# Side-chain chemistry of a minibinder for a PaaI family thioesterase

The site on this PaaI family thioesterase from Marinobacterium poses a mixed chemical problem. A binder must satisfy the backbone of an exposed strand, cover nonpolar patches and accommodate both acidic and basic side chains. All structures and binding outcomes here are computed, and none has experimental support.

Target sequence: MQQLLDLVKQAHVSGDYQPLVDLIPYARVLGVQCECYGEEVIFRLPARPDNIGNPTIPAIHGGVIASFMELTALFQLTLQLPQPGLAKIIDFSLDYMRAGLDRDTFAICHISRQGRRVGNCSVLAWQERKSKPIAQARAHFLLDTDKES

Starting binder sequence: GRILTAREIAEIVRRGVAEGKTAAEIVEEVRRQADLPSFLLPQVLATIAELKAIRRGDPFGEGLRVHVPLVPYEDLPPEDQERLRRLQ

Structure prediction before any mutation:
């Protein structure tokens, strides 16, 4: 955990968040990447044959899109909250709007601060234009208050 | 533990759906074959829903909604349950 704190601090200084993404083995399997565009961190799921679910269309597995969006939320909470692991995601709701085609997919997460104990965040995923997303999601999370100690 | 690829997870899920298994049974099957971190649960549940939509003749799954409870709501302290109701 001290090592994770150091990696987050280094990422904020350098602007390179990929080492944090690479800590999660399944993120490496999917090929998840992250890039900074100004002050915004955008996550990218590159086109890969193993991520294609329906080869006839072709379309990315809906499940892969779901995991990518959950990972996006997890990483954003890790980067943005004062300490890694402060938040625990308790649920995740997805709306699929159109098929994810065999091309790069992008996602961002916005955190809403609804209270001191509970919050939510939203994830938007798109391929060509952010204004025409392929999926959107909302998650609730709890903030660790040390009340259990 | 062994990390399953998306293709391997999809095959387990496809087989379970064809056999009429519940979502809970399919999640346990994936867990038996690999360590399944919590972030893989959305993948399994969304894959199940997508496959069922395809079987009903909706191969794109447009408008499909999936809810993934990572922590059972009833296991939360009552104060947190109330806070979550207010957010909705």
């Amino acid at each position: 955990m001290q090592q994770l704190l150091d990696l987050v601090k280094q990422a904020h200084v350098s602007g390179d968040y990929q080492p944090l993404v690479d800590l999660i083995p399944y993120a490496r399997v999917l090929g998840v990447q992250c890039e900074c565009y100004g002050e915004e961190v955008i996550f990218r799921l590159p086109a890969r044959p193993d991520n294609i679910g329906n080869p006839t269309i072709p379309a990315i597995h809906g499940g892969v899109i779901a995991s990518f969006m959950e990972l996006t939320a997890l990483f954003q909470l890790t980067l943005q909250l004062p300490q890694p692991g402060l938040a625990k995601i308790i649920d995740f709701s997805l709306d699929y709007m159109r098929a994810g085609l065999d091309r790069d997919t992008f996602a961002i997460c916005h955190i809403s601060r609804q209270g001191r104990r509970v919050g939510n965040c939203s994830v938007l995923a798109w391929q060509e234009r952010k204004s025409k997303p392929i999926a959107q999601a909302r998650a609730h999370f709890l903030l660790d208050t040390d009340k259990e100690s | 533990g062994r990390i399953l690829t998306a293709r391997e997870i999809a095959e387990i899920v496809r087989r379970g759906v064809a056999e009429g298994k519940t979502a809970a049974e399919i999640v346990e099957e994936v867990r038996r074959q690999a360590d399944l971190p919590s972030f893989l649960l959305p993948q399994v549940l969304a894959t199940i829903a997508e496959l069922k939509a395809i079987r009903r003749g909706d191969p794109f799954g447009e408008g499909l909604r999936v809810h993934v409870p990572l922590v059972p709501y009833e296991d939360l302290p009552p104060e947190d349950q109330e806070r979550l109701r207010r957010l909705q």

The 88-residue binder pairs its strand with the target's Phe92 to Tyr96, sets its third helix against Tyr26 and Gly62 to Glu70, and lays its fourth near Arg117 and Val118. Each variant mutates the running best, initially the starting design, and is compared with it.

## Q43H/L70F

The binder's third-helix Gln43 hydrogen-bonds to target Tyr26 and Ser67, and its loop residue Leu70 rests on target Ile89 and Ile90. The predicted annotation for Q43H/L70F is affinity-neutral, and neither mutation is kept. His43 retains the Tyr26 bond but loses Ser67, while Phe70 additionally reaches target Glu70 and Asp91. Gains and losses may cancel.

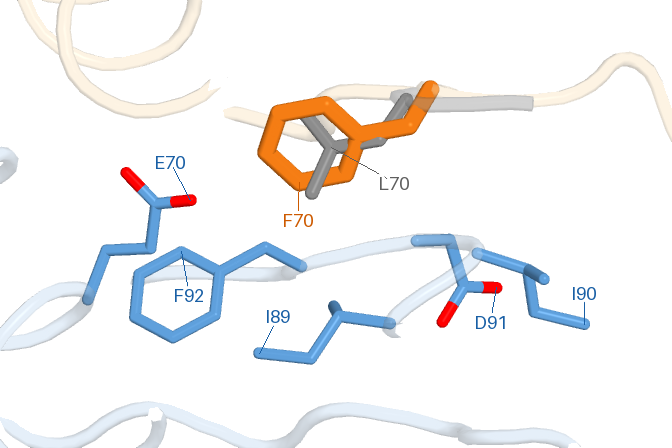
L70F beside target Glu70 and Ile89 to Phe92, with the old side chain gray, the new one orange and target residues blue. Each close-up shows one of several predicted models, with close polar atoms joined by dashes; the text follows the consensus of the predictions, so the two can differ.

## F39G/Q43H

Gln43 changes again, together with the binder's loop residue Phe39, which contacts target Ile24, Glu70 and Leu71. The predicted affinity class is improved, and both mutations carry forward. The Gly39 backbone hydrogen-bonds to target Ser67 and Glu70, and His43 both bonds to and lies against Tyr26. Removing the phenyl ring may let the loop approach these polar groups, although neither mutation is isolated.

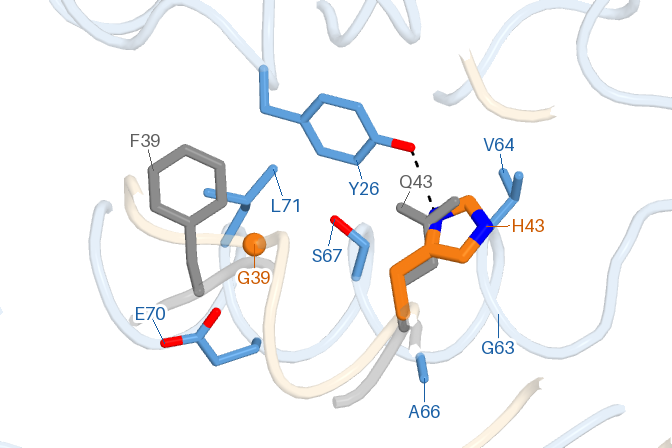
F39G and Q43H with target Tyr26, Val64, Ser67, Glu70 and Leu71.

## A6P

Ala6, in the binder's first helix, only grazes target Tyr26, Val64 and nearby residues. One would expect A6P to bind more tightly, and it is kept. Pro6 packs against Val64, and binder Ile3 gains contact with Tyr26. The ring plausibly adds nonpolar surface while steadying the start of the helix.

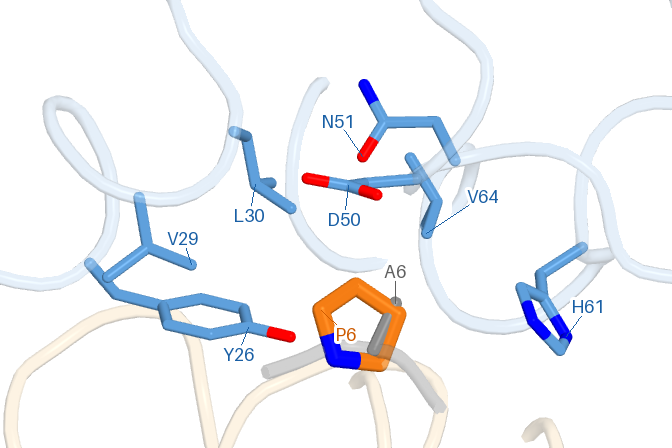
A6P near target Tyr26, Val29, His61 and Val64.

## R65L

Arg65, on the binder's strand, forms a salt bridge with target Asp95. The computed annotation for R65L is affinity-neutral, so arginine stays. Leucine simply rests against Asp95, suggesting that the charge pair contributes little net benefit.

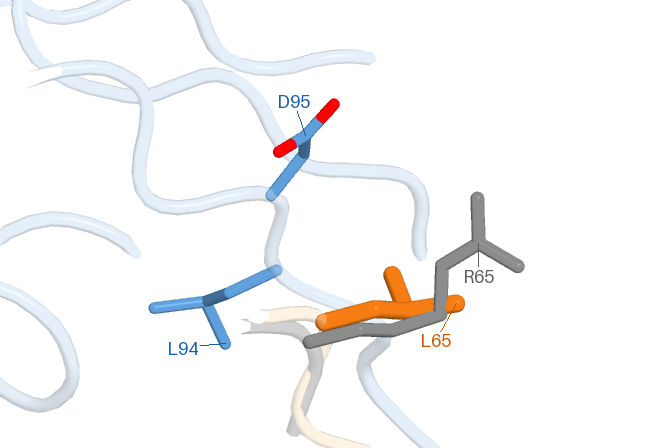
R65L beside target Leu94 and Asp95.

## R65Q

Glutamine now replaces the same partner of Asp95. The modelled affinity class is unaltered, and arginine again stays. Gln65 hydrogen-bonds to Asp95. Charged, polar and nonpolar residues fare alike here, perhaps because the strand relies mainly on backbone pairing.

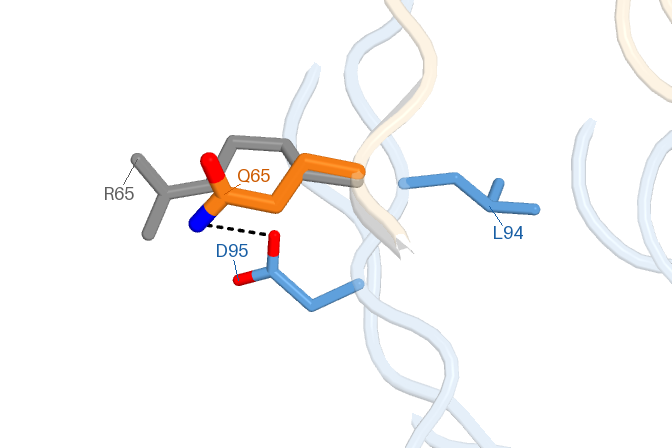
R65Q beside target Leu94 and Asp95.

## L70I

Binder Leu70 touches target Glu70, Ile89 and Ile90, and shares a backbone hydrogen bond with Ile90. L70I is expected to bind about as tightly as the running best and is set aside. Isoleucine preserves all these contacts, which probably explains the tolerance.

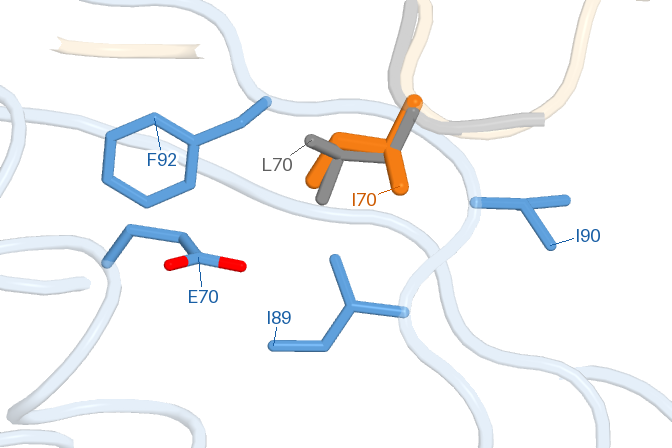
L70I among target Glu70, Ile89, Ile90 and Phe92.

## G61L/V71I

In the binder's loops, Gly61 scarcely reaches target Tyr96, while Val71 contacts Lys88 and Ile90. The pair is predicted to be affinity-enhancing and joins the running best. Leu61 packs against Tyr96, Ile71 keeps valine's partners, and binder Phe60 gains a backbone bond to target Ala99. Better coverage of the aromatic ring and extended backbone pairing may both contribute.

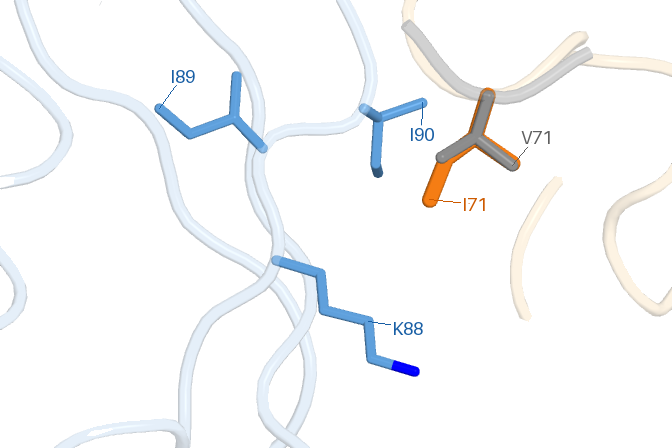
V71I against target Lys88, Ile89 and Ile90.

## P42T

Pro42, in the binder's third helix, lies against target Ala66 and Glu70. The predicted affinity class for P42T is improved, and it is retained. Threonine keeps the Ala66 contact and hydrogen-bonds to Glu70, whose bond to binder Gly39 disappears. A hydroxyl likely suits this carboxylate better than a proline ring does. Binder Glu50 also gains a bond to the target's Gly63 backbone.

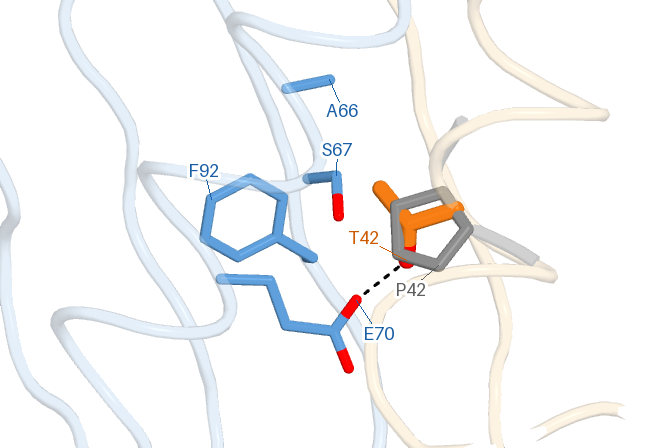
P42T with target Ala66, Ser67, Glu70 and Phe92.

## S38R/D80V/R83E

The binder's loop residue Ser38 makes only glancing contacts, including target Leu74. In its fourth helix, Asp80 forms a salt bridge with target Arg117, while Arg83 sits close to that same positive charge. One would expect the variant to bind more tightly, and all three mutations carry forward.

Arg38 lies along target Leu74 and Leu86 and bonds to the Ala87 backbone. Val80 contacts Arg117, Val118 and Leu142. Glu83 hydrogen-bonds to the backbone of Arg116 through Val118, and binder Glu79 now pairs with Arg117. Replacing charge repulsion with a carboxylate that accepts backbone hydrogen bonds is a plausible benefit, but the contributions are not separated.

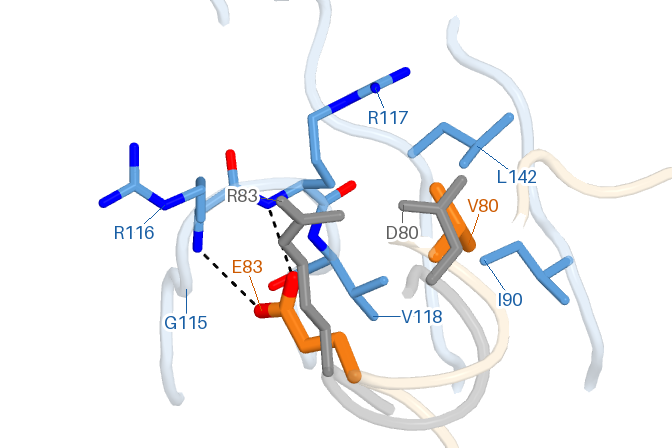
D80V and R83E near target Arg116, Arg117, Val118 and Leu142.

## R38F/E62W/L87D

Binder Arg38 holds the target's Ala87 backbone, loop residue Glu62 brushes Tyr96 to Arg98, and fourth-helix Leu87 contacts Arg113 and Val118. The combination is predicted to be strongly affinity-reducing and is discarded. Phe38 cannot make the Ala87 bond, Trp62 rests on target Met97 and Arg98, and Asp87 exchanges packing for a salt bridge with Arg113 and bonds to Asn120 and His140. Binder Glu50 loses its bonds to target Gly62 and Gly63. The new contacts apparently fail to offset the losses.

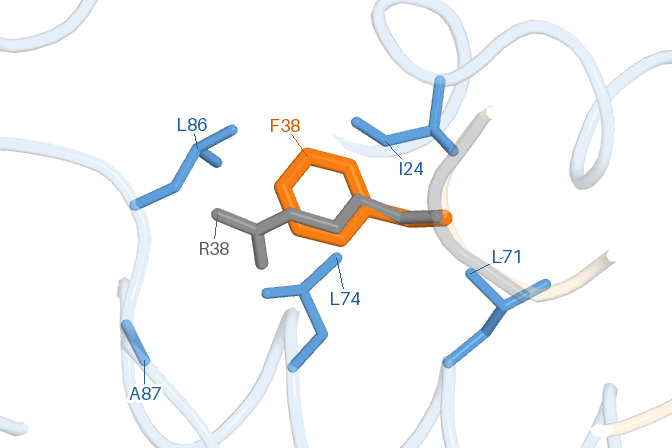
R38F near target Ile24, Leu74, Leu86 and Ala87.

## E62D

Binder Glu62, marginally in contact with target Tyr96 to Arg98, is shortened to aspartate. The computed affinity class is compromised, so glutamate stays. Asp62 remains peripheral, and distant binder Leu76 loses contact with target Leu142. The local contacts do not explain the result.

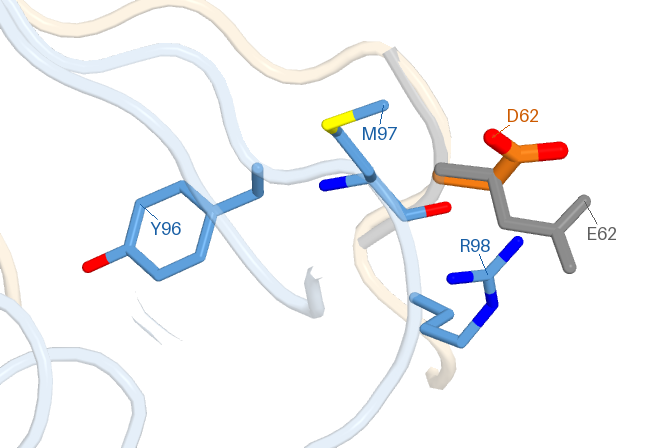
E62D beside target Tyr96, Met97 and Arg98.

## P59H/L70M

The binder's loop residue Pro59 grazes target Ile57, and Leu70 contacts target Glu70 and Ile89 while bonding to the Ile90 backbone. The variant is expected to bind far more weakly and is dropped. Met70 preserves those interactions, but His59 finds no stable partner, and binder Phe60 loses both target Ile57 and Ala99. Proline may help shape this loop, although methionine cannot be excluded as a cause.

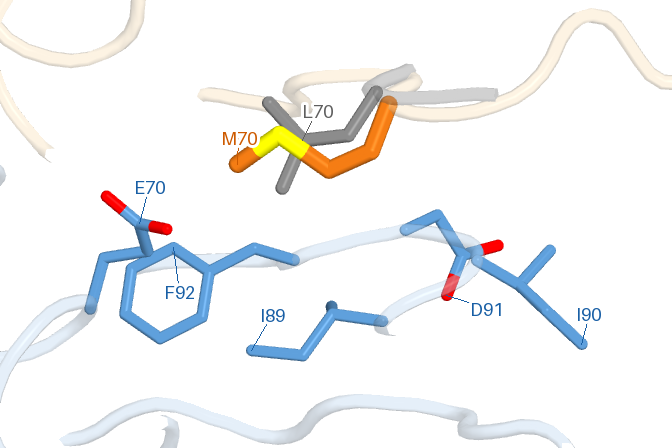
L70M among target Glu70 and Ile89 to Phe92.

## L4Y/R38T

Leu4, near the binder's amino terminus, skims target Tyr26 and Val29, while Arg38 spans Leu74, Leu86 and Ala87. The predicted annotation is affinity-reducing, and neither mutation is kept. Tyr4 remains marginal, and Thr38 touches only Leu74. Lost reach at position 38 may be responsible, though it is not tested alone.

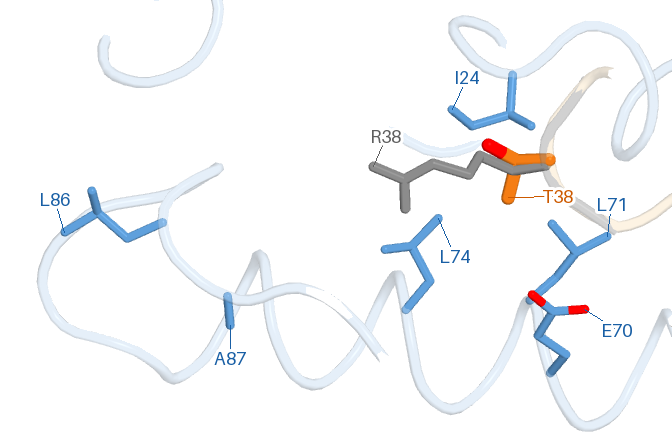
R38T near target Leu74, Leu86 and Ala87.

## K21R

The binder's loop residue Lys21 has no persistent target contact. The modelled affinity class for K21R is unaltered, and lysine stays. Arginine also finds no partner, consistent with a conservative exchange outside the interface.

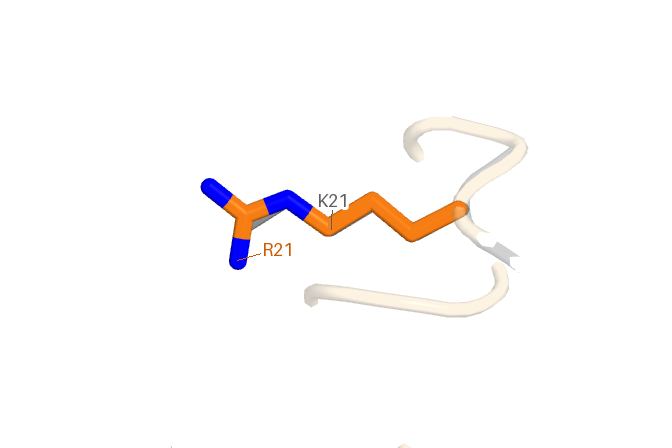
K21R, with no target residue close enough to be drawn.

## H43Q/E83W

Binder His43 engages target Tyr26, Gly63 and Val64, while Glu83 bonds to the backbone of Arg116 through Val118. One would expect the variant to bind more weakly, and it is not retained. Gln43 keeps histidine's partners, but Trp83 packs on target Val118 and Gly119 without the backbone bonds. Binder Arg38 also loses its hold on target Leu86 and Ala87. The missing carboxylate is a likely, though unisolated, cause.

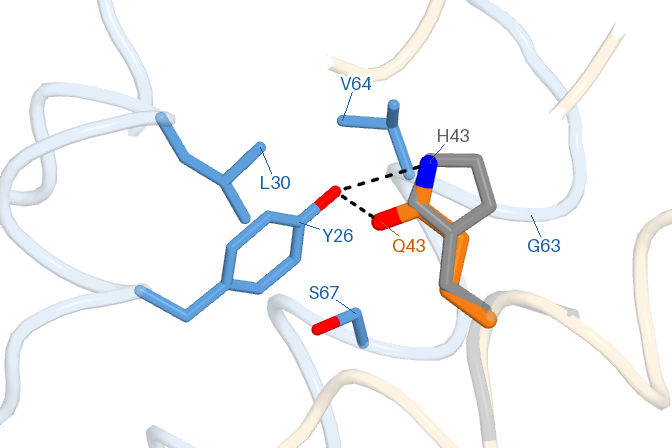
H43Q with target Tyr26, Gly63, Val64 and Ser67.

## R38S/H43E/I71V

Binder Arg38 reaches target Leu74, Leu86 and Ala87, His43 bonds to Tyr26, and Ile71 contacts Ile89 and Ile90. The combination is predicted to be affinity-reducing and is discarded. Ser38 loses arginine's contacts, and Val71 loses Ile89. Glu43 adds a bond to target Ser67, but binder Gly39 loses its own. Reduced coverage by the shorter side chains may outweigh the added contact.

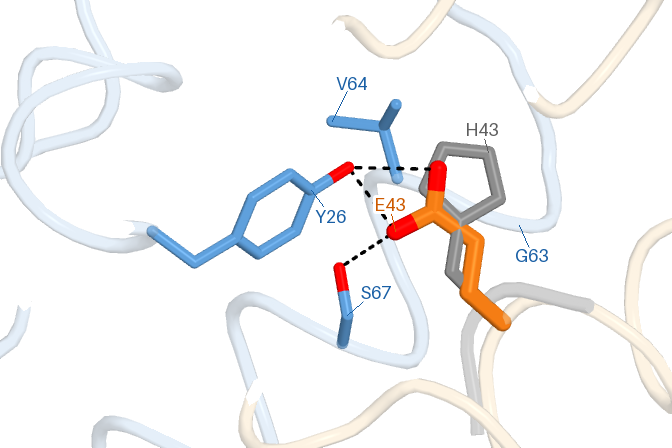
H43E with target Tyr26, Gly63, Val64 and Ser67.

## E79D

Glu79, in the binder's fourth helix, forms a salt bridge with target Arg117. The predicted affinity class for E79D is unaltered, so glutamate stays. Aspartate pairs with both Arg116 and Arg117, suggesting that either acid suffices and the extra bridge adds little.

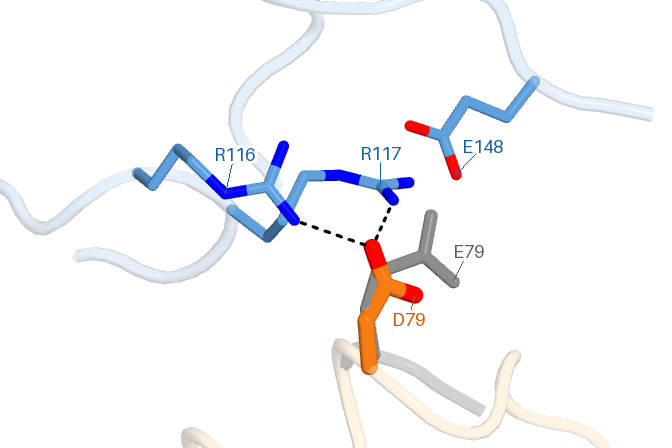
E79D near target Arg116, Arg117 and Glu148.

## The resulting design

The overall best carries A6P/S38R/F39G/P42T/Q43H/G61L/V71I/D80V/R83E. It is predicted to bind far better than the starting design, and its interface is modelled with confidence.

Final binder sequence: GRILTPREIAEIVRRGVAEGKTAAEIVEEVRRQADLPRGLLTHVLATIAELKAIRRGDPFLEGLRVHVPLIPYEDLPPEVQEELRRLQ

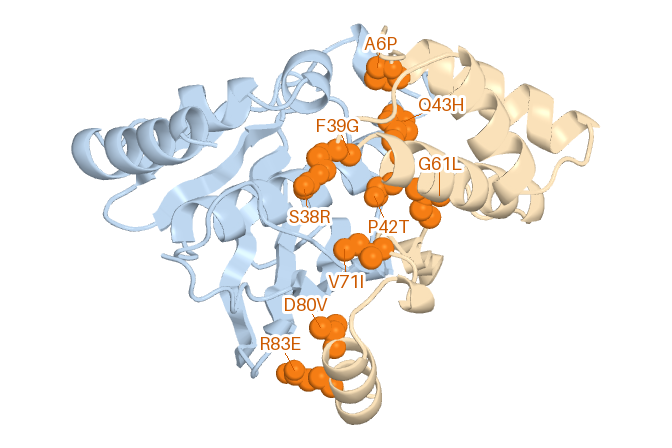
The whole final complex, with the target pale blue, the binder pale orange and side chains that differ from the start as orange spheres.

## What the predictions favor

The predictions favor backbone pairing along target Ile90 to Tyr96, supplied by binder positions 63 to 71 and extended by Phe60 to target Ala99. Nonpolar binder residues flank it: Leu61 on target Tyr96, Ile71 on Ile89 and Ile90, and Val80, Leu84 and Leu87 around Val118. Position 65 tolerates varied chemistry, and position 70 accepts leucine or isoleucine.

On the target's helices, the clearest support is for binder Pro6 against Val64 and a hydroxyl at position 42 for Glu70, each tested alone. Mutation combinations also favor a long hydrogen-bond donor at 38, glycine at 39 and histidine at 43 beside target Tyr26. Near the target's Arg116 and Arg117, they favor glutamate at 83, with either acid tolerated at 79.

The models argue against shortening binder Glu62. Less certainly, because other mutations accompany these changes, they disfavor replacing Arg38 or Pro59, placing arginine or tryptophan at 83, and putting aspartate at 87. Extra contacts appear to offer little when they come at the cost of hydrogen bonds to the target's backbone.